Substitutions in a minibinder against a putative addiction module antidote protein

The target is a putative addiction module antidote protein from Bdellovibrionales.

Target sequence: MAKGAEFKKYLSNKLLDPKFAAEYIVSAIEENDSDFLNQALGDVVKAHGIADLAEETGIARQAIYAMTSKKGNPTLQNINKILNAIGLEITIKAKKSAS

Starting binder sequence: MSKEEKIKEIAKKIFEAAEKGDLSASEKKEKIIEIMEEYVEEGEFEEVLLYRIKEFKNSKEYMRFLGLFASVFEEFEQ

Co-folded model of the target and the binder:
């Protein structure tokens, strides 16, 4: 069955744009759900190509696949390496008052 | 209720489920699957979904919608 094939192609094309990928990942972080965040990271790495990211980051292909799977437990260091490879940076900003 | 209004109501329910901190990703996916099965006919739900996605603008709601549906489609990949 090819369910979702057109949607996944659409999403993968969008995720090649670093600005779009950043917004996608930030939205997943705001869900405050580690399985959902891991899956969002997985969508991004699949769009960019796990083999290419492994070459750029020095992280083994199997490790990239495992850390971005539903039950993965990526380290902050590895997340940062992957994000830098796709043209993204992690920054920290103080939150404004909620109201 | 028109079909468009029903589609908007379904999307609203999905976004509301995604905002609840009490549900796991698996529970949210189960709810979305149930909603999709009630609304979307077999074999055409990708076309309906892609049509509705083109109407969203770049917003946080759009990004959440994309992430949740990506998760749902992963469950259908077998």
């Amino acid at each position: 069955m090819a369910k979702g094939a057109e949607f996944k192609k659409y999403l993968s094309n969008k995720l090649l744009d670093p600005k779009f990928a950043a917004e996608y990942i930030v939205s997943a972080i705001e869900e405050n759900d580690s399985d959902f965040l891991n899956q969002a990271l997985g969508d991004v790495v699949k769009a960019h190509g796990i083999a290419d990211l492994a070459e750029e980051t020095g992280i083994a292909r199997q490790a990239i696949y495992a850390m971005t799977s539903k039950k993965g437990n990526p380290t902050l260091q590895n997340i940062n390496k992957i994000l830098n490879a796709i043209g993204l940076e992690i920054t920290i900003k103080a939150k404004k008052s909620a109201s | 209720m028109s079909k468009e209004e029903k589609i908007k109501e379904i999307a609203k329910k999905i976004f509301e489920a995604a905002e609840k901190g009490d549900l796991s990703a698996s529970e949210k996916k189960e709810k979305i699957i149930e909603i999709m099965e009630e609304y979307v006919e077999e074999g055409e739900f990708e076309e309906v979904l892609l049509y509705r996605i083109k109407e969203f603008k770049n917003s946080k709601e759009y990004m959440r919608f994309l992430g949740l549906f990506a998760s749902v489609f992963e469950e259908f990949e077998q």

All structures and binding outcomes here were predicted by computation, and none was measured.

The first variant, L66→F, was predicted to destabilize binding relative to the starting binder, which remained the template (the best design so far). On the binder's fourth helix, L66 had nestled among target F7, L11, F20 and Y24. With phenylalanine the complex could not be modelled reliably, suggesting that the ring was too bulky for this hydrophobic pocket.

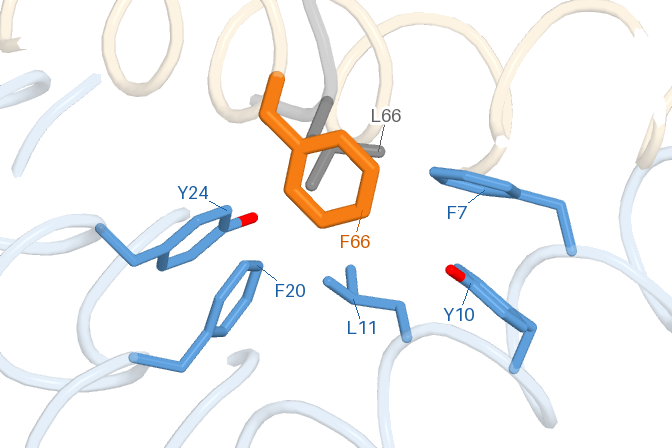
L66→F beside target F7, L11, F20 and Y24, with the old side chain gray, the new one orange and target residues blue. The close-ups each come from a single predicted structure, whose polar contacts are dashed; the text counts only contacts that most of the models share.

For L49→Q + E77→R, computed affinity declined, and no dependable binding arrangement emerged. L49, on the third helix, had rested against target F7, while E77 had formed a salt bridge with target K8. Either a polar amide against the ring or a positive charge facing lysine could have been responsible.

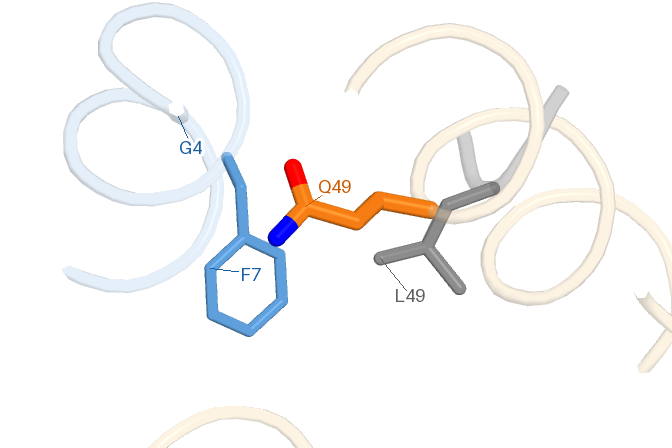
L49→Q with target G4 and F7.

The prediction for A25→P was better binding. Alanine, on the second helix, had only grazed target D33 and F36, whereas proline lay against target E31 and F36. Its ring probably supplied useful nonpolar surface, although binder R64 lost a salt bridge to E31 in this model. The variant became the template.

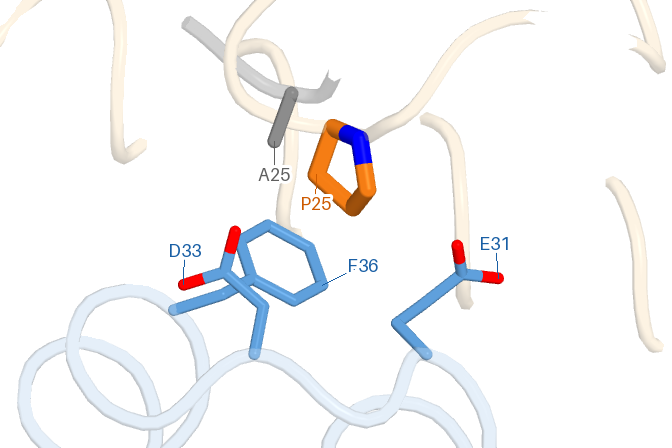
A25→P near target E31, D33 and F36, with the old binder laid onto the new pose.

With G43→D + A70→S, the binder was expected to grip the target better, and both substitutions were kept. Binder position 43 made no lasting contact before or after. On the fourth helix, A70 had brushed several target residues, and serine now hydrogen-bonded to the target's D43. That bond was the likelier source of the gain, but it was not tested alone.

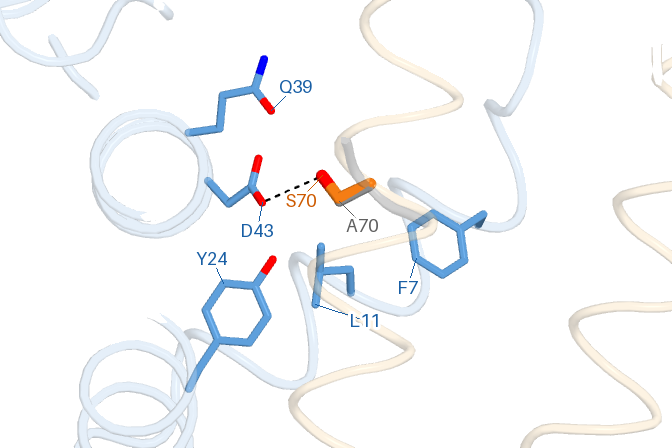
A70→S among target F7, L11, Y24, Q39 and D43.

E46→G was modelled as a weaker binder than the template. From the third helix, E46 had hydrogen-bonded to the backbone of target G4, A5, E6 and F7, and glycine held none of these contacts. A carboxylate suits the exposed amide groups where a helix begins, so the substitution probably removed a cap from the target's first helix.

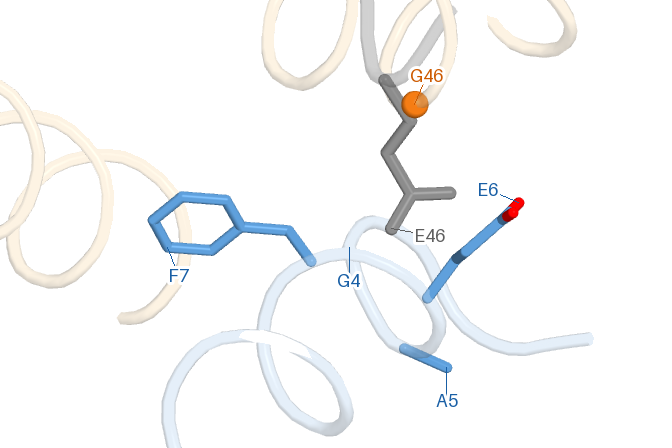
E46→G with target G4, A5, E6 and F7.

Y62→F appeared in the model to impair binding. Y62, on the fourth helix, had leaned on target F20 and hydrogen-bonded to target Y10. Phenylalanine touched both rings but could not make the bond, and several third-helix contacts slipped too. The hydroxyl seemed to help seat the binder.

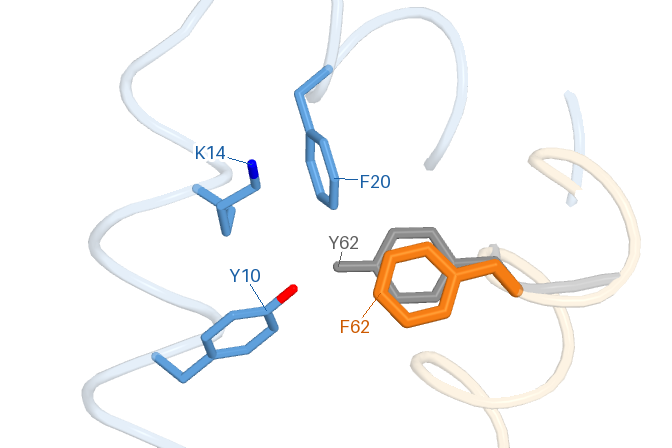
Y62→F with target Y10, K14 and F20.

The variant E42→K + S70→V + F73→M + F76→Y was predicted to be strongly destabilizing for binding, and its placement on the target was uncertain. Binder E42, F73 and F76 had all touched target K3, with F73 also covering G4 and F7. Lysine brought a like charge toward K3, and valine could not replace serine's hydrogen bond to target D43, but no single cause could be assigned.

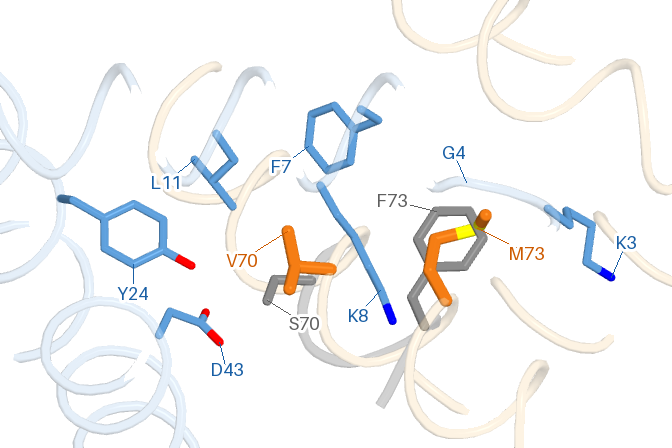
S70→V and F73→M with target K3, G4, F7, Y24 and D43.

For E42→A + M63→L + R64→K + G67→A, affinity in silico fell below the template's. A42 still touched target K3, and K64 retained the salt bridge to target E31 while losing arginine's packing there. A67 pressed against target Y24 and F36, which glycine had scarcely reached, while binder positions 63 and 66 both lost Y24. The added methyl may have held the fourth helix away from that ring.

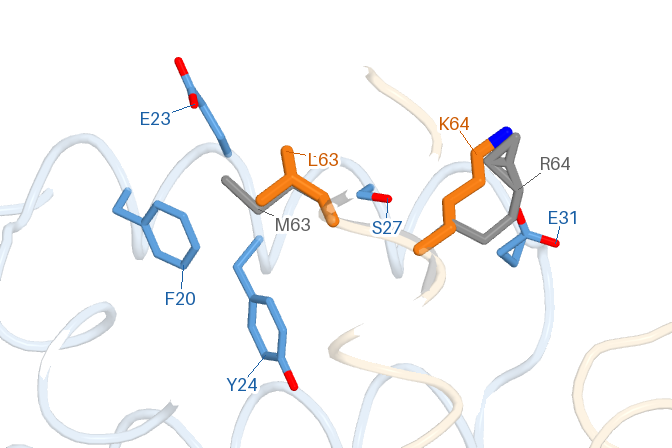
M63→L and R64→K with target F20, E23, Y24, S27 and E31.

M63→S + G67→F + F73→M + E74→Q drew a prediction of worse binding. F67 reached target Y24, A28, F36, Q39 and A40, and S63 hydrogen-bonded to target S27. However, binder positions 63 and 66 again lost Y24, M73 lost target K3, and Q74 gave up the salt bridge to target K46. The new contacts apparently did not repay these losses.

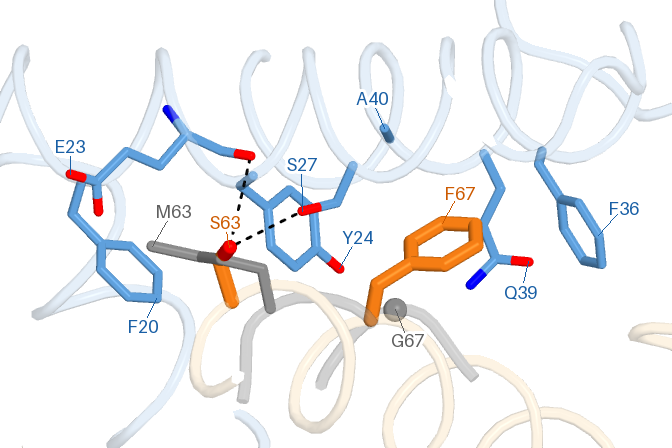
M63→S and G67→F with target F20, Y24, S27, F36 and Q39.

With M63→N alone, the modelled grip on the target weakened. Methionine had stretched across target F20, E23, Y24 and S27, and the shorter, polar asparagine only skimmed them. This partly aromatic surface seemed to need a hydrophobic side chain.

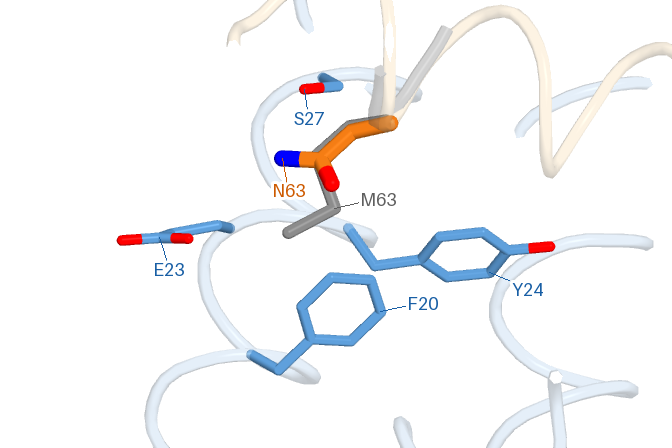
M63→N with target F20, E23, Y24 and S27.

E46→H + F76→R was computed to be a far weaker binder. Histidine touched target E6 but made none of glutamate's backbone hydrogen bonds, while R76 put a positive charge beside target K3. Losing the cap had already been costly with glycine, and repulsion may have added to the damage.

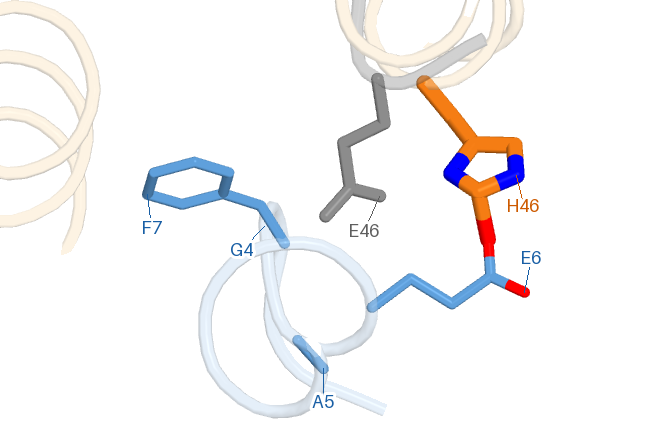
E46→H with target G4, A5, E6 and F7.

L50→F appeared to enhance predicted binding and became the template. Leucine, on the third helix, had contacted target Y10, whereas phenylalanine spanned target E6, F7 and Y10. The broad ring probably covered this aromatic face more fully. Elsewhere, the backbone of binder S26 gained a hydrogen bond to target D33, and binder L66 lost contact with target Y24.

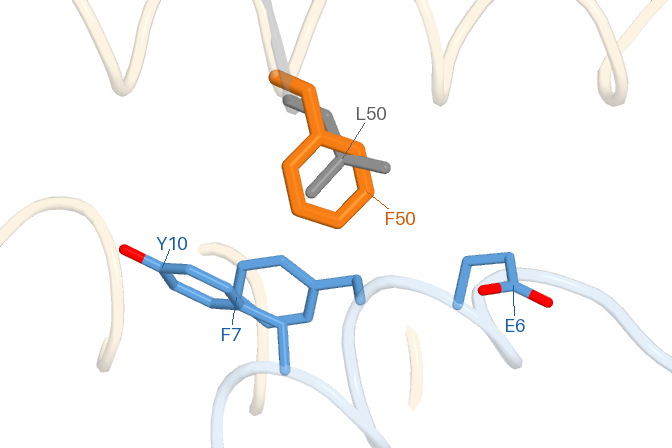
L50→F with target E6, F7 and Y10.

The variant I35→L + M63→L + S71→M + F76→L was predicted to stabilize binding, and all four substitutions were carried forward. Position 35 stayed off the interface, L63 preserved methionine's contacts, and L76 let go of target K3 in this model. M71 lay against target F36 and Q39, where serine had only just reached Q39, and binder S70 gained a hydrogen bond to Q39. The longer nonpolar side chain at 71 was a plausible contributor, though it was not isolated.

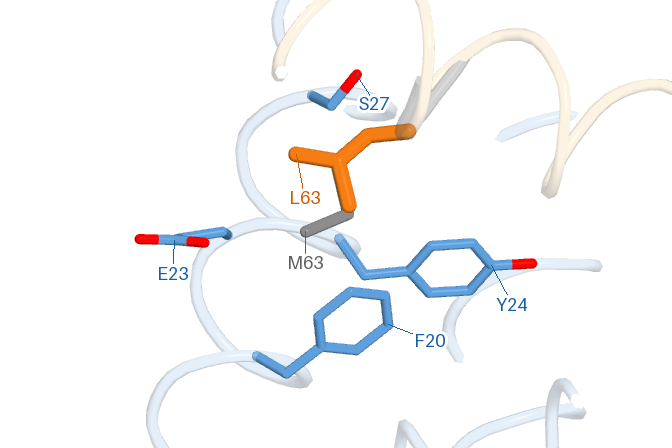
M63→L with target F20, E23, Y24 and S27.

For Y62→F + F73→L, estimated affinity declined. L73 kept phenylalanine's contacts with target G4 and F7, but binder position 62 again lost its hydrogen bond to target Y10, and binder L66 lost that ring too. Since Y62→F had been unfavorable alone, the effect of L73 remained unclear.

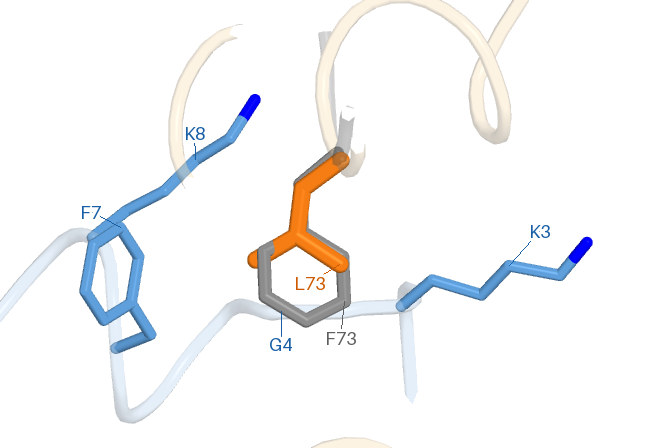
F73→L with target K3, G4, F7 and K8.

The computed call on F50→M + E75→T was worse binding. Methionine reached the same target residues, E6, F7 and Y10, while threonine, near the end of the fourth helix, lost the salt bridge to target K70. The missing charge pair, a flexible chain replacing a flat ring, or both could have accounted for this.

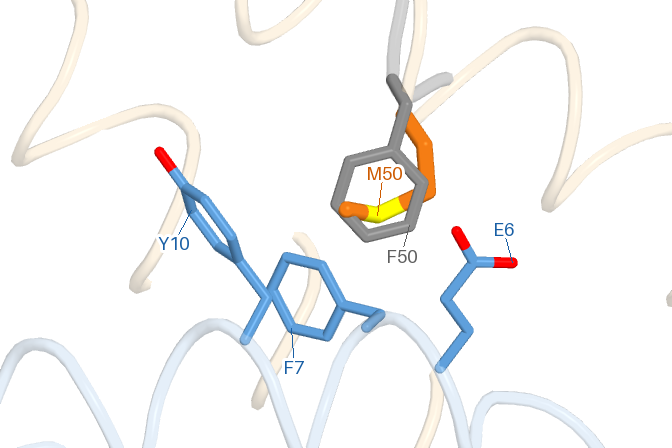
F50→M with target E6, F7 and Y10.

With F50→W + M71→D, the binder was expected to hold the target far less well. Tryptophan still covered target E6, F7 and Y10, but binder E46 lost its contact with target G4 and its hydrogen bond to target A5, perhaps displaced by the larger ring. D71 traded packing on target F36 and Q39 for a salt bridge to target K70, leaving nonpolar surface less covered.

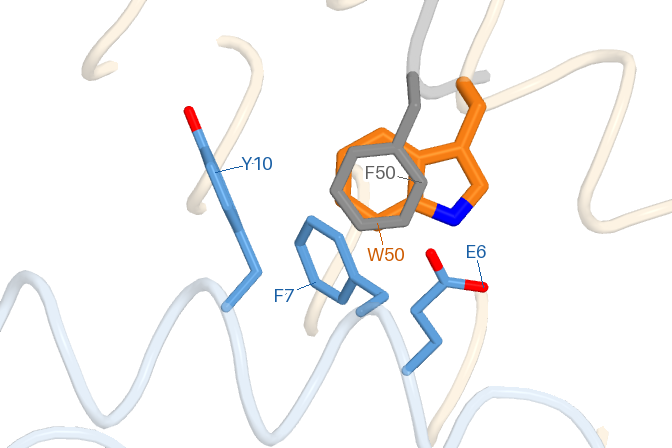
F50→W with target E6, F7 and Y10.

E42→K + L66→K + M71→F + F73→A was modelled as a much weaker binder, with no trustworthy position on the target. L66 had sat among target F7, Y10, L11 and F20, where burying a charge would probably be expensive. Alanine also removed the ring that had covered target G4 and F7, lysine at 42 added positive charge near target K3, and phenylalanine replaced methionine's flexible contact with target F36. Their shares could not be separated.

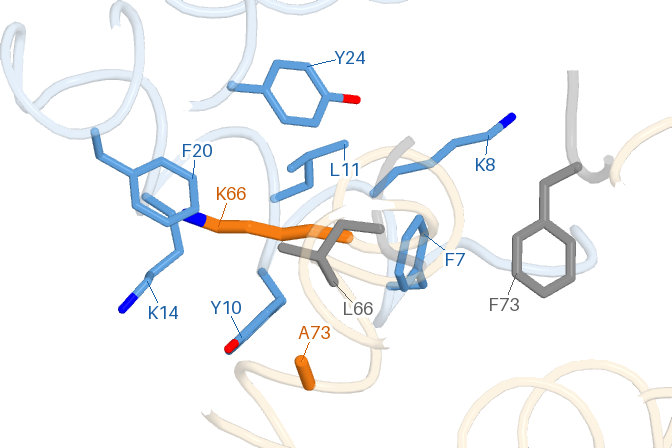
L66→K and F73→A near target F7, Y10, L11 and F20, with the variant laid onto the earlier design's pose.

Y39→V + S59→R appeared to enhance binding in the model, and both were kept. Binder position 39, in a loop, had no persistent target contact with either residue. S59 on the fourth helix had none either, but arginine lay along target F20 and formed a salt bridge with target E23. Its long stem and charged tip suited a ring beside an acid, making it the likelier contributor.

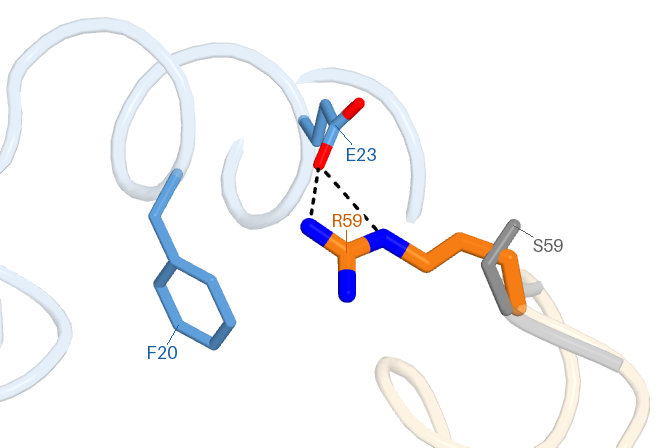
S59→R with target F20 and E23.

That variant was the best overall, with a confidently modelled interface and far better predicted binding than the starting binder.

Final binder sequence: MSKEEKIKEIAKKIFEAAEKGDLSPSEKKEKIIELMEEVVEEDEFEEVLFYRIKEFKNRKEYLRFLGLFSMVFEELEQ

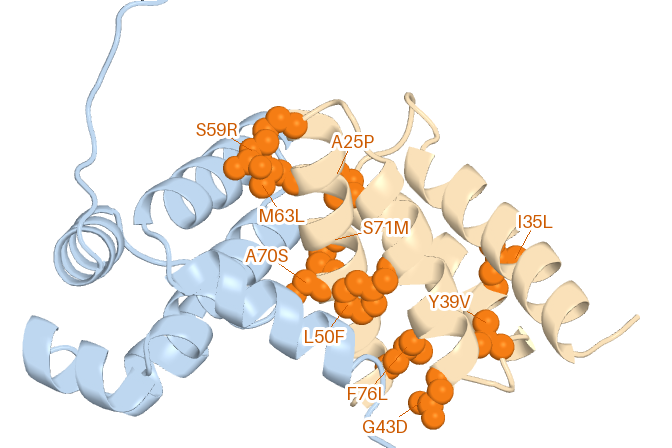
The whole final complex, with the target pale blue, the binder pale orange and side chains that differ from the start as orange spheres.

The predictions favored a closely fitted hydrophobic center over target F7, Y10, L11, F20 and Y24. On the binder this meant leucine at 66, phenylalanine at 50 and methionine or leucine at 63, supported by L49, I53, F69 and F73. Binder P25 and M71 extended the cover to target F36. The best-supported polar requirements were binder E46, capping the target's first helix, and the hydroxyl of binder Y62, bonded to target Y10. Less directly tested were binder S70, bonded to target Q39 and D43, and the salt bridges from binder R59, K60, R64, E74, E75 and E77 to target E23, E30, E31, K46, K70 and K8, respectively.

The predictions argued against losing the cap or that hydroxyl, placing a ring at binder position 66, or putting a small polar residue at 63. With less certainty, because the substitutions came in groups, they also disfavored a charge at 66 or 71, tryptophan at 50, any side chain replacing G67, and positive charge near target K3 or K8.